# Interface mutations in a nanobody designed against a DUF2958 domain-containing protein

The starting design is a nanobody (VHH) that meets its target, a DUF2958 domain-containing protein, with all three CDR loops. All structures and binding effects described here are computed, and none is measured.

Target sequence: MELMTREMEGKLKSFPFYSQDGKGDDAIVVMKFFNPYGLGTWYVLEAEKQENGDYLFFGYVESPITPEFNEYGYFSLSELENLKIPIKINGITVSYGRIERDLYFERVRIGDIIGN

Starting nanobody: EVQLLESGGGEVQPGGSLRLSCAASGFEVRRYKMSWYRQAPGKQREWVSTILAFGRTEYAESVKGRFTISRDNAKNTLYLQMSSLRAEDTAVYYCATREAPFLNPDPPPTEYWGQGTLVTVKP

Predicted complex (target, then binder):
């Protein structure tokens, strides 16, 4: 699946870095990426297109390892595109999954995600 | 290089107020979880307050309503405004942060601590 589209680029133009400073739990989540095979969710709040055509995001990451590591951080479109999720049967990797973008995601306040 | 430098400690009467500062370098305080901890003589270090990116704040029950955590992003400085101080607030106060968790938090995120600043509430 294509993680970035022209439509999504348009939605991100209103949310450059630092545009939501001070909003606390009212800061808006614009996009969601997720691991369809297990843990890992990346909520995007701010973004900037890089000179090389990549995107750098600032957002809230629900850790692919443990909820204790859920935290705000930077991550890039290329990091998500390059992430390969091993799919195992009886301990043997049989294929690799990919990160997906939530196509039905609607904007929410970050407080509705963290507060739960 | 990450550095945290606390200041503003001192002696104060019960019921008084004091503002602690933590000057940070090597990272942007606006983007990282920032916390205050304290350690009284003979006791374990205890959590006091945390501020997250975008401004969400959390407080230990023992300080709610008396302490306010804040930061000045332009000065890259964390604050703890303390009021209605009590003898049990006497401690060395530390600011702390950790590396942002990420796609792979292995090894575990490094924690960074300041040197501490002493707050003494007179009996």

Residues are numbered sequentially along each chain, not by an antibody scheme. In CDR1, Arg31 lies against target Tyr18, Phe58 and Tyr74. In CDR2, Ala53 and Phe54 meet target Phe58 and Tyr72, while Arg56 pairs with target Asp25. CDR3 covers a surface that includes target Trp42, Phe69, Glu71 and Leu83. Each variant is made from, and compared with, the best design so far.

## CDR1 and CDR2 on an aromatic and acidic surface

Lys33His is predicted to impair binding severely. Lys33 rests against target Glu71, whereas the histidine variant cannot be placed reliably on the target. A rigid ring may fit poorly beside this glutamate, though there are no new contacts to confirm it.

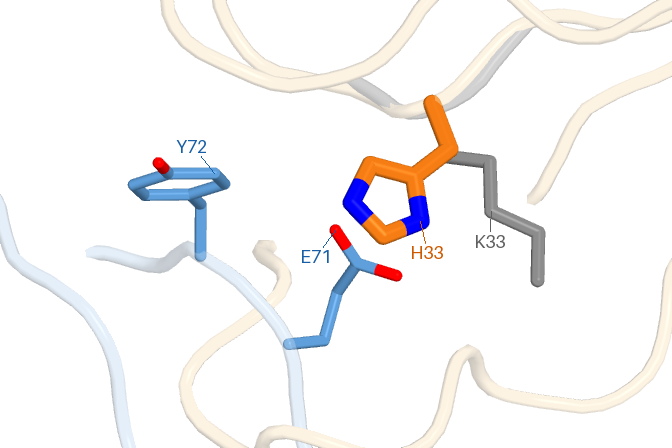
Lys33His overlaid on the earlier pose near target Glu71 and Tyr72, with the old side chain gray, the new one orange and target residues blue. Dashes in these pictures mark polar contacts in a single prediction; the discussion ignores those that don't recur across predictions.

Arg56Gly is predicted to diminish binding. Arginine forms a salt bridge with target Asp25 and touches Ile114, while glycine keeps no stable contact. Neighbouring contacts also shift, with binder Ala53 losing target Phe58 and binder Phe54 losing target Gln20, so the arginine may help seat the whole loop.

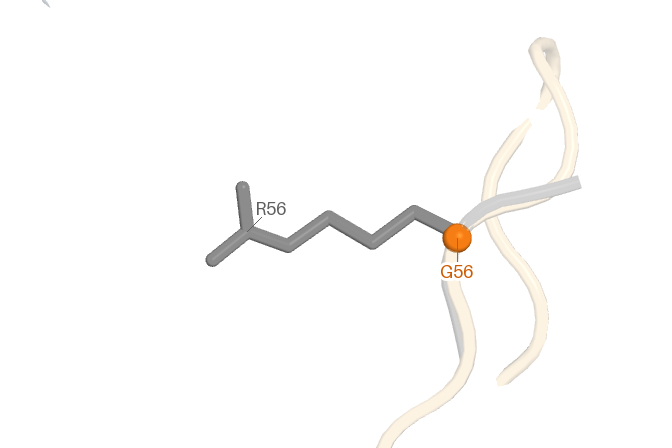
Arg56Gly, with the old binder overlaid on the new pose.

With Ala53Trp, binding is predicted to diminish sharply. The alanine methyl group sits against target Phe58 and Tyr72, and the variant has no dependable binding mode. An indole probably needs more room than these rings leave.

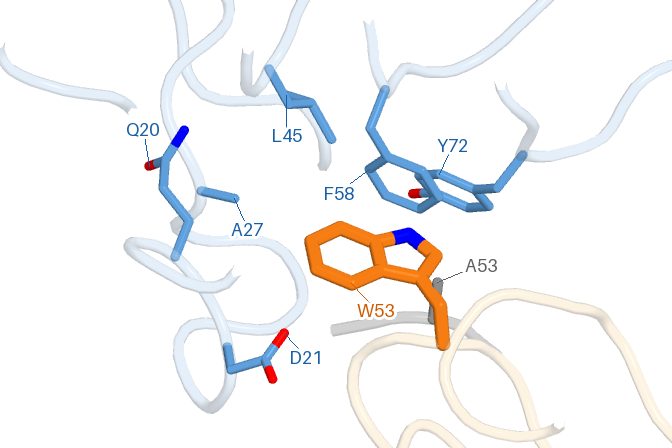
Ala53Trp near target Leu45, Phe58 and Tyr72.

Phe54Ile is predicted to impair binding greatly. The phenyl ring lies among target Ala27, Leu45, Phe58 and Tyr72, and the residue's backbone hydrogen-bonds to that of target Gly24. Isoleucine gives no convincing complex, suggesting that a hydrophobic but shorter, branched side chain cannot fill this pocket.

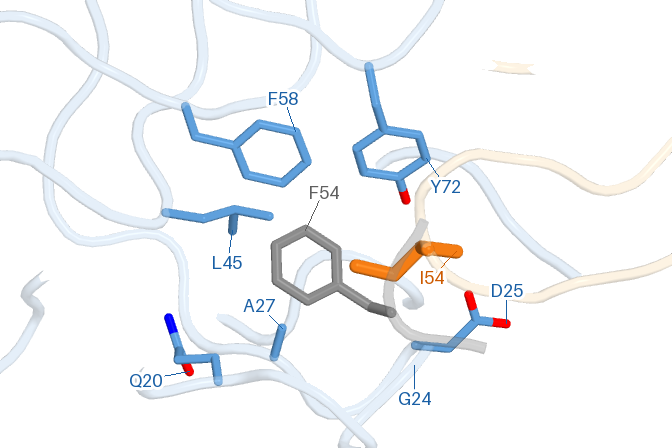
Phe54Ile among target Gly24, Ala27, Leu45, Phe58 and Tyr72.

The Arg31Trp mutation is predicted to diminish binding strongly. Besides lying against aromatic rings, Arg31 forms a salt bridge with target Glu46 and a hydrogen bond to Tyr74. The variant's placement is uncertain; tryptophan offers a flat surface, but its bulk and lack of charge may both count against it.

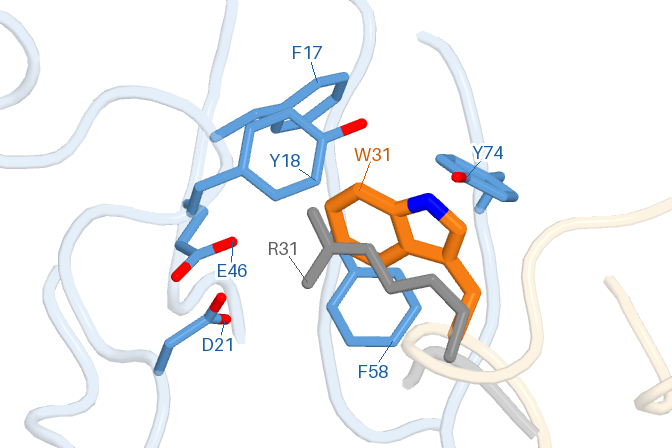
Arg31Trp beside target Tyr18, Glu46, Phe58 and Tyr74.

Arg31Leu is also predicted to impair binding severely, and it yields no trustworthy pose. Leucine is much smaller than tryptophan, so bulk alone is an unlikely explanation. Neither residue can replace the salt bridge to target Glu46.

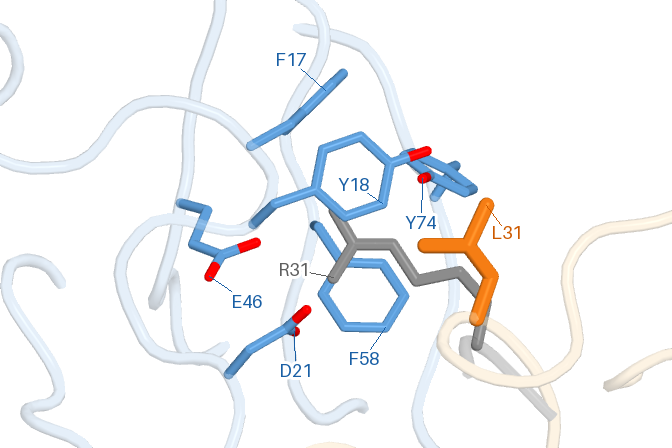
Arg31Leu beside target Tyr18, Glu46, Phe58 and Tyr74.

For Arg56Leu, binding is predicted to diminish greatly. Leucine cannot pair with target Asp25 as arginine does, and the nanobody finds no well-defined position. The contacts do not explain why leucine fares worse than glycine.

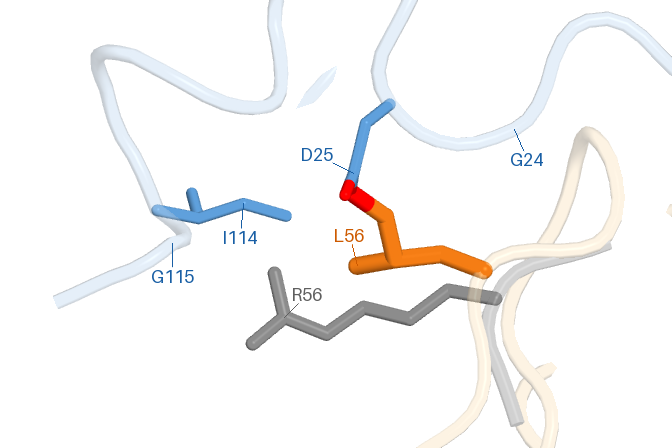
Arg56Leu near target Gly24, Asp25, Ile114 and Gly115.

Arg31Asn + Lys33Arg is predicted to impair binding strongly. The original residues contact target Glu46 and Glu71, respectively, and the variant gives no reliable complex. Losing Arg31 is a plausible cause given the single mutations there, but this pair does not separate the two effects.

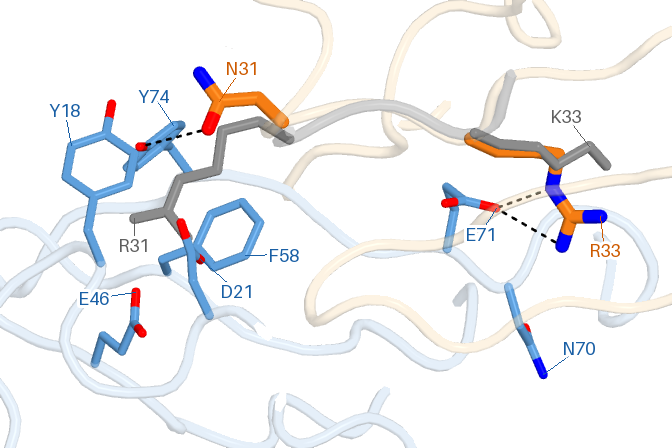
Arg31Asn + Lys33Arg with target Tyr18, Glu46, Glu71 and Tyr74.

Ala53Pro is predicted to boost binding greatly. Proline touches target Phe58 and Tyr72, just as alanine does, and the contact changes appear at its neighbour. Binder Phe54 stops packing against target Gly24 but keeps its backbone hydrogen bond there and adds others to Gly22 and Lys23. Proline restricts backbone rotation and may hold CDR2 in a shape that matches this target loop. The mutation is carried forward.

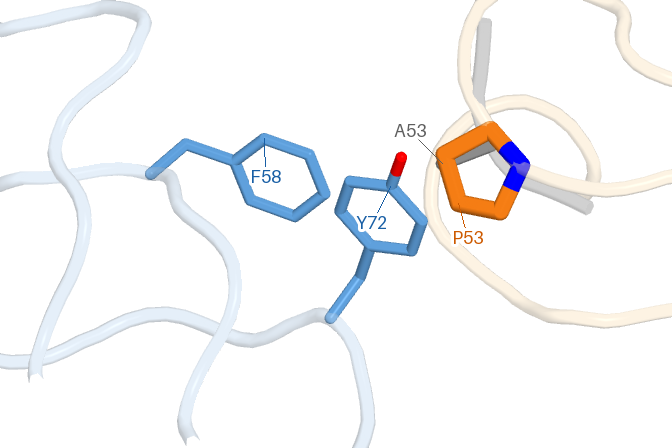
Ala53Pro against target Phe58 and Tyr72.

## CDR2 and CDR1 around the target's Asp25 loop

Arg56Leu, now in the Pro53 background, is predicted to impair binding. Here arginine pairs with target Asp25, touches Ile114, and hydrogen-bonds to Asn116 and the Gly115 backbone. Leucine merely rests against Asp25. The penalty is milder than before, perhaps because Pro53 helps keep the loop seated.

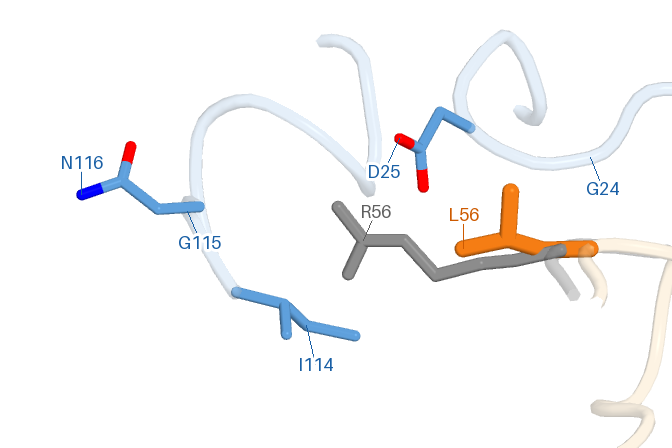
Arg56Leu near target Asp25, Ile114, Gly115 and Asn116.

Phe54Trp is predicted to diminish binding sharply. Tryptophan still reaches target Ala27, Leu45, Phe58 and Tyr72 and adds a hydrogen bond to Asp21, but the backbone bonds to target Gly22, Lys23 and Gly24 disappear. The larger ring seems to fit only at the expense of backbone pairing.

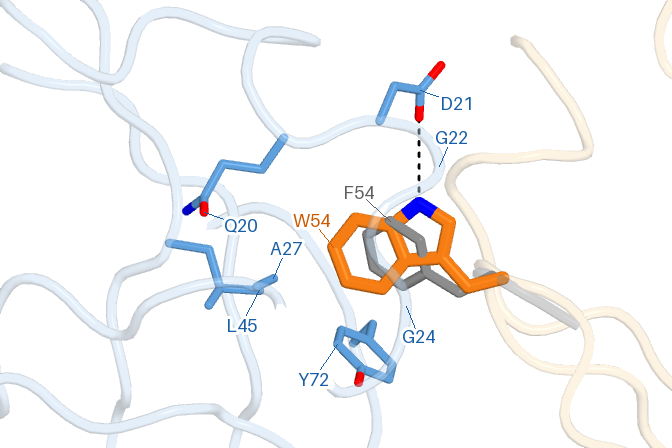
Phe54Trp among target Asp21, Gly24, Leu45 and Tyr72, with the old binder overlaid on the new pose.

Together, Arg31Lys + Arg56Lys are predicted to impair binding severely. The arginines pair with target Glu46 and Asp25, and although both charges remain, no credible pose emerges. At least one site probably needs arginine's reach or its flat, hydrogen-bonding guanidinium group.

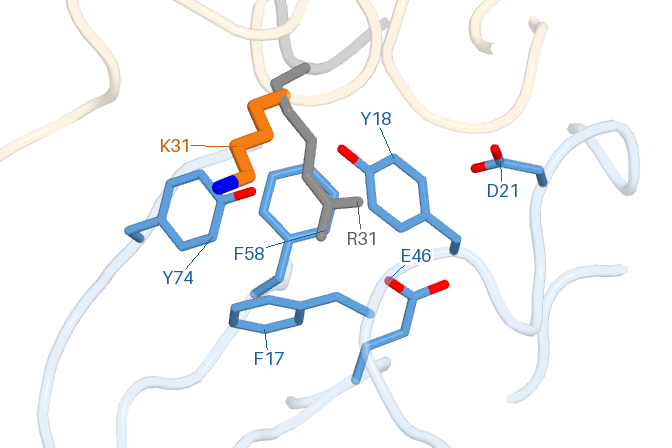
Arg31Lys beside target Tyr18, Glu46, Phe58 and Tyr74.

With Phe54His, binding is predicted to diminish greatly. Histidine keeps the backbone bond to target Gly24 and hydrogen-bonds to Tyr72. However, it loses contact with target Leu45 and Phe58, along with the backbone bonds to Gly22 and Lys23. A smaller, more polar ring appears ill suited to the pocket's hydrophobic wall.

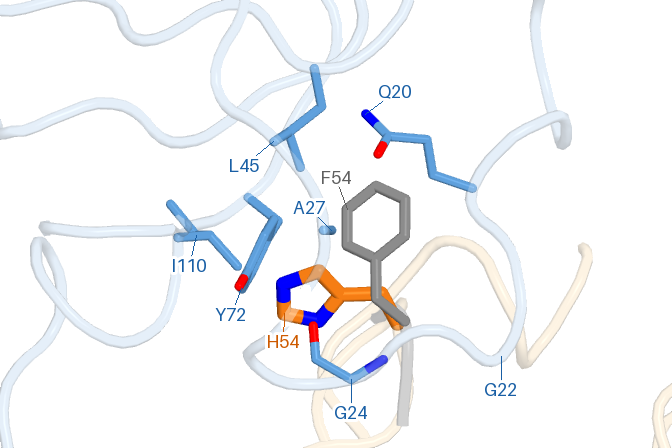
Phe54His among target Gly24, Ala27, Leu45, Tyr72 and Ile110.

## CDR3 and CDR1 around target Trp42 and Glu71

Pro105Met is predicted to improve binding. Proline touches target Ile65, whereas methionine reaches Pro64 and Leu83. Elsewhere in CDR3, Arg98 gains a hydrogen bond to the target Asn70 backbone, Pro108 meets target Phe69, and Pro101 leaves target Glu71. The benefit may come from the flexible hydrophobic side chain, from resettling of the loop, or from both. Met105 joins Pro53 in the best design so far.

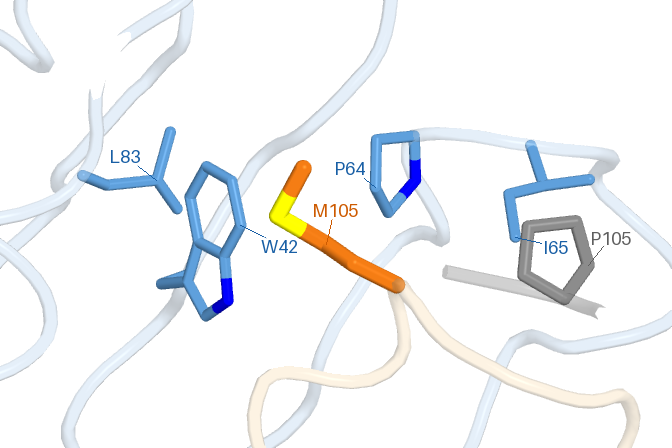
Pro105Met near target Trp42, Pro64, Ile65 and Leu83, with the old binder overlaid on the new pose.

The variant Lys33Arg + Phe102Leu is predicted to boost binding. Arg33 keeps lysine's contact with target Glu71 and adds a salt bridge. Where Phe102 touches target Glu79, Leu102 lies against target Val61, Glu71, Gly73 and Tyr74, and its backbone hydrogen-bonds to Trp42. Either the charge pairing or the leucine's fit could account for the gain, and both mutations are carried forward.

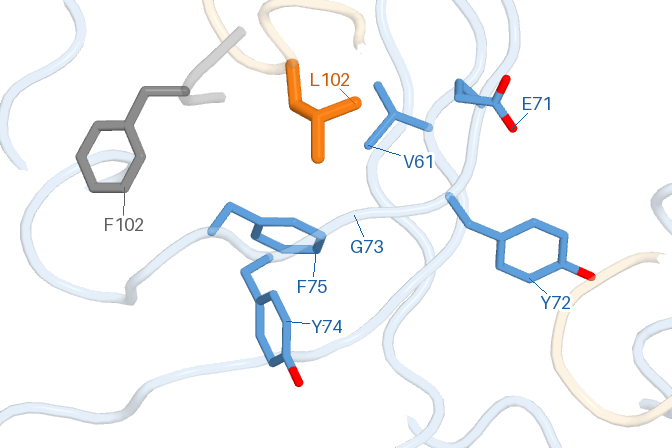
Phe102Leu near target Val61, Glu71, Gly73 and Tyr74, with the old binder overlaid on the new pose.

Arg33Thr is predicted to leave binding essentially unchanged. A hydrogen bond to target Glu71 replaces the salt bridge, and binder Pro108 loses contact with target Phe69. A positive charge at position 33 thus seems dispensable in this background, which hints that Leu102 contributes to the preceding gain. Arg33 is retained.

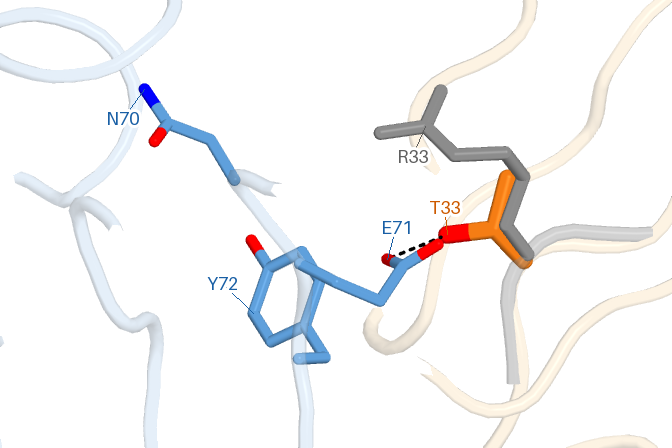
Arg33Thr beside target Asn70, Glu71 and Tyr72.

For Glu28Gln + Leu103Ile, predicted binding stays about the same. Glutamine preserves the hydrogen bond to target Tyr18. Isoleucine keeps leucine's contacts with target Glu79 and Leu83 while exchanging Trp42 for Leu80. These conservative mutations appear tolerated as a pair, and neither is adopted.

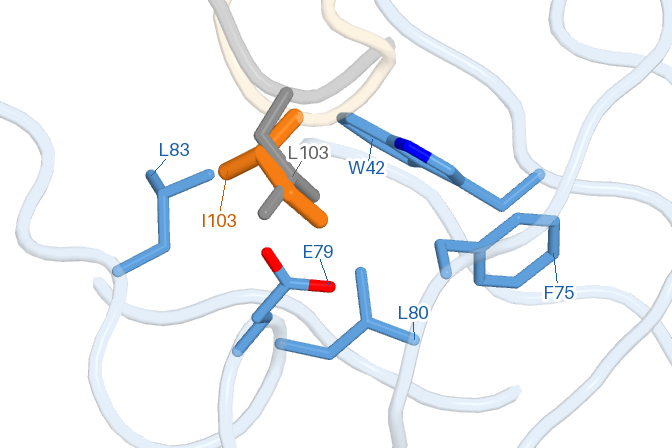
Leu103Ile near target Trp42, Glu79, Leu80 and Leu83.

## The interface as a whole

The best design overall carries Lys33Arg + Ala53Pro + Phe102Leu + Pro105Met, a combination predicted to improve binding greatly over the start. Its interface is modelled with confidence. Met105 here lies against target Val61 and Ser63, so its exact partners vary between models.

Final nanobody: EVQLLESGGGEVQPGGSLRLSCAASGFEVRRYRMSWYRQAPGKQREWVSTILPFGRTEYAESVKGRFTISRDNAKNTLYLQMSSLRAEDTAVYYCATREAPLLNMDPPPTEYWGQGTLVTVKP

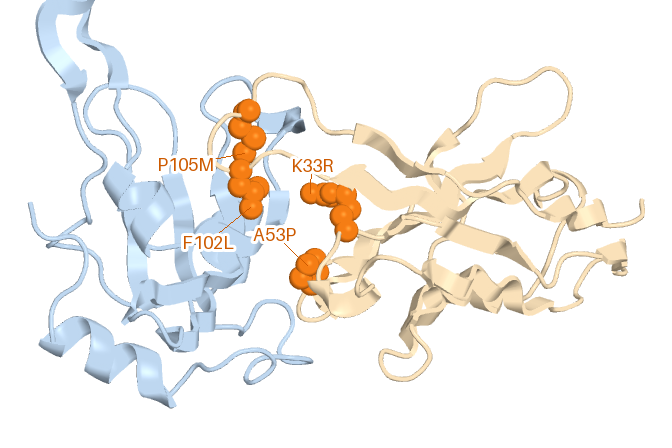
The final complex, with the target pale blue, the binder pale orange and the side chains that differ from the start as orange spheres.

The predictions favor a binder anchored by Arg31, Phe54 and Arg56. Arginine suits position 31, where target Glu46 sits among aromatic rings, and position 56, opposite target Asp25. Phenylalanine fits the pocket formed by target Leu45, Phe58 and Tyr72, and a preceding Pro53 appears to support backbone pairing with target Gly22 through Gly24.

In CDR3, the favored design presents nonaromatic hydrophobic side chains at positions 102, 103 and 105. Binder position 33 accepts either arginine or threonine as a polar partner for target Glu71. The predictions argue against histidine at 33, a bulky ring at 53, a larger, more polar or branched replacement for Phe54, and the loss of Arg31 or Arg56, including their joint replacement by lysine.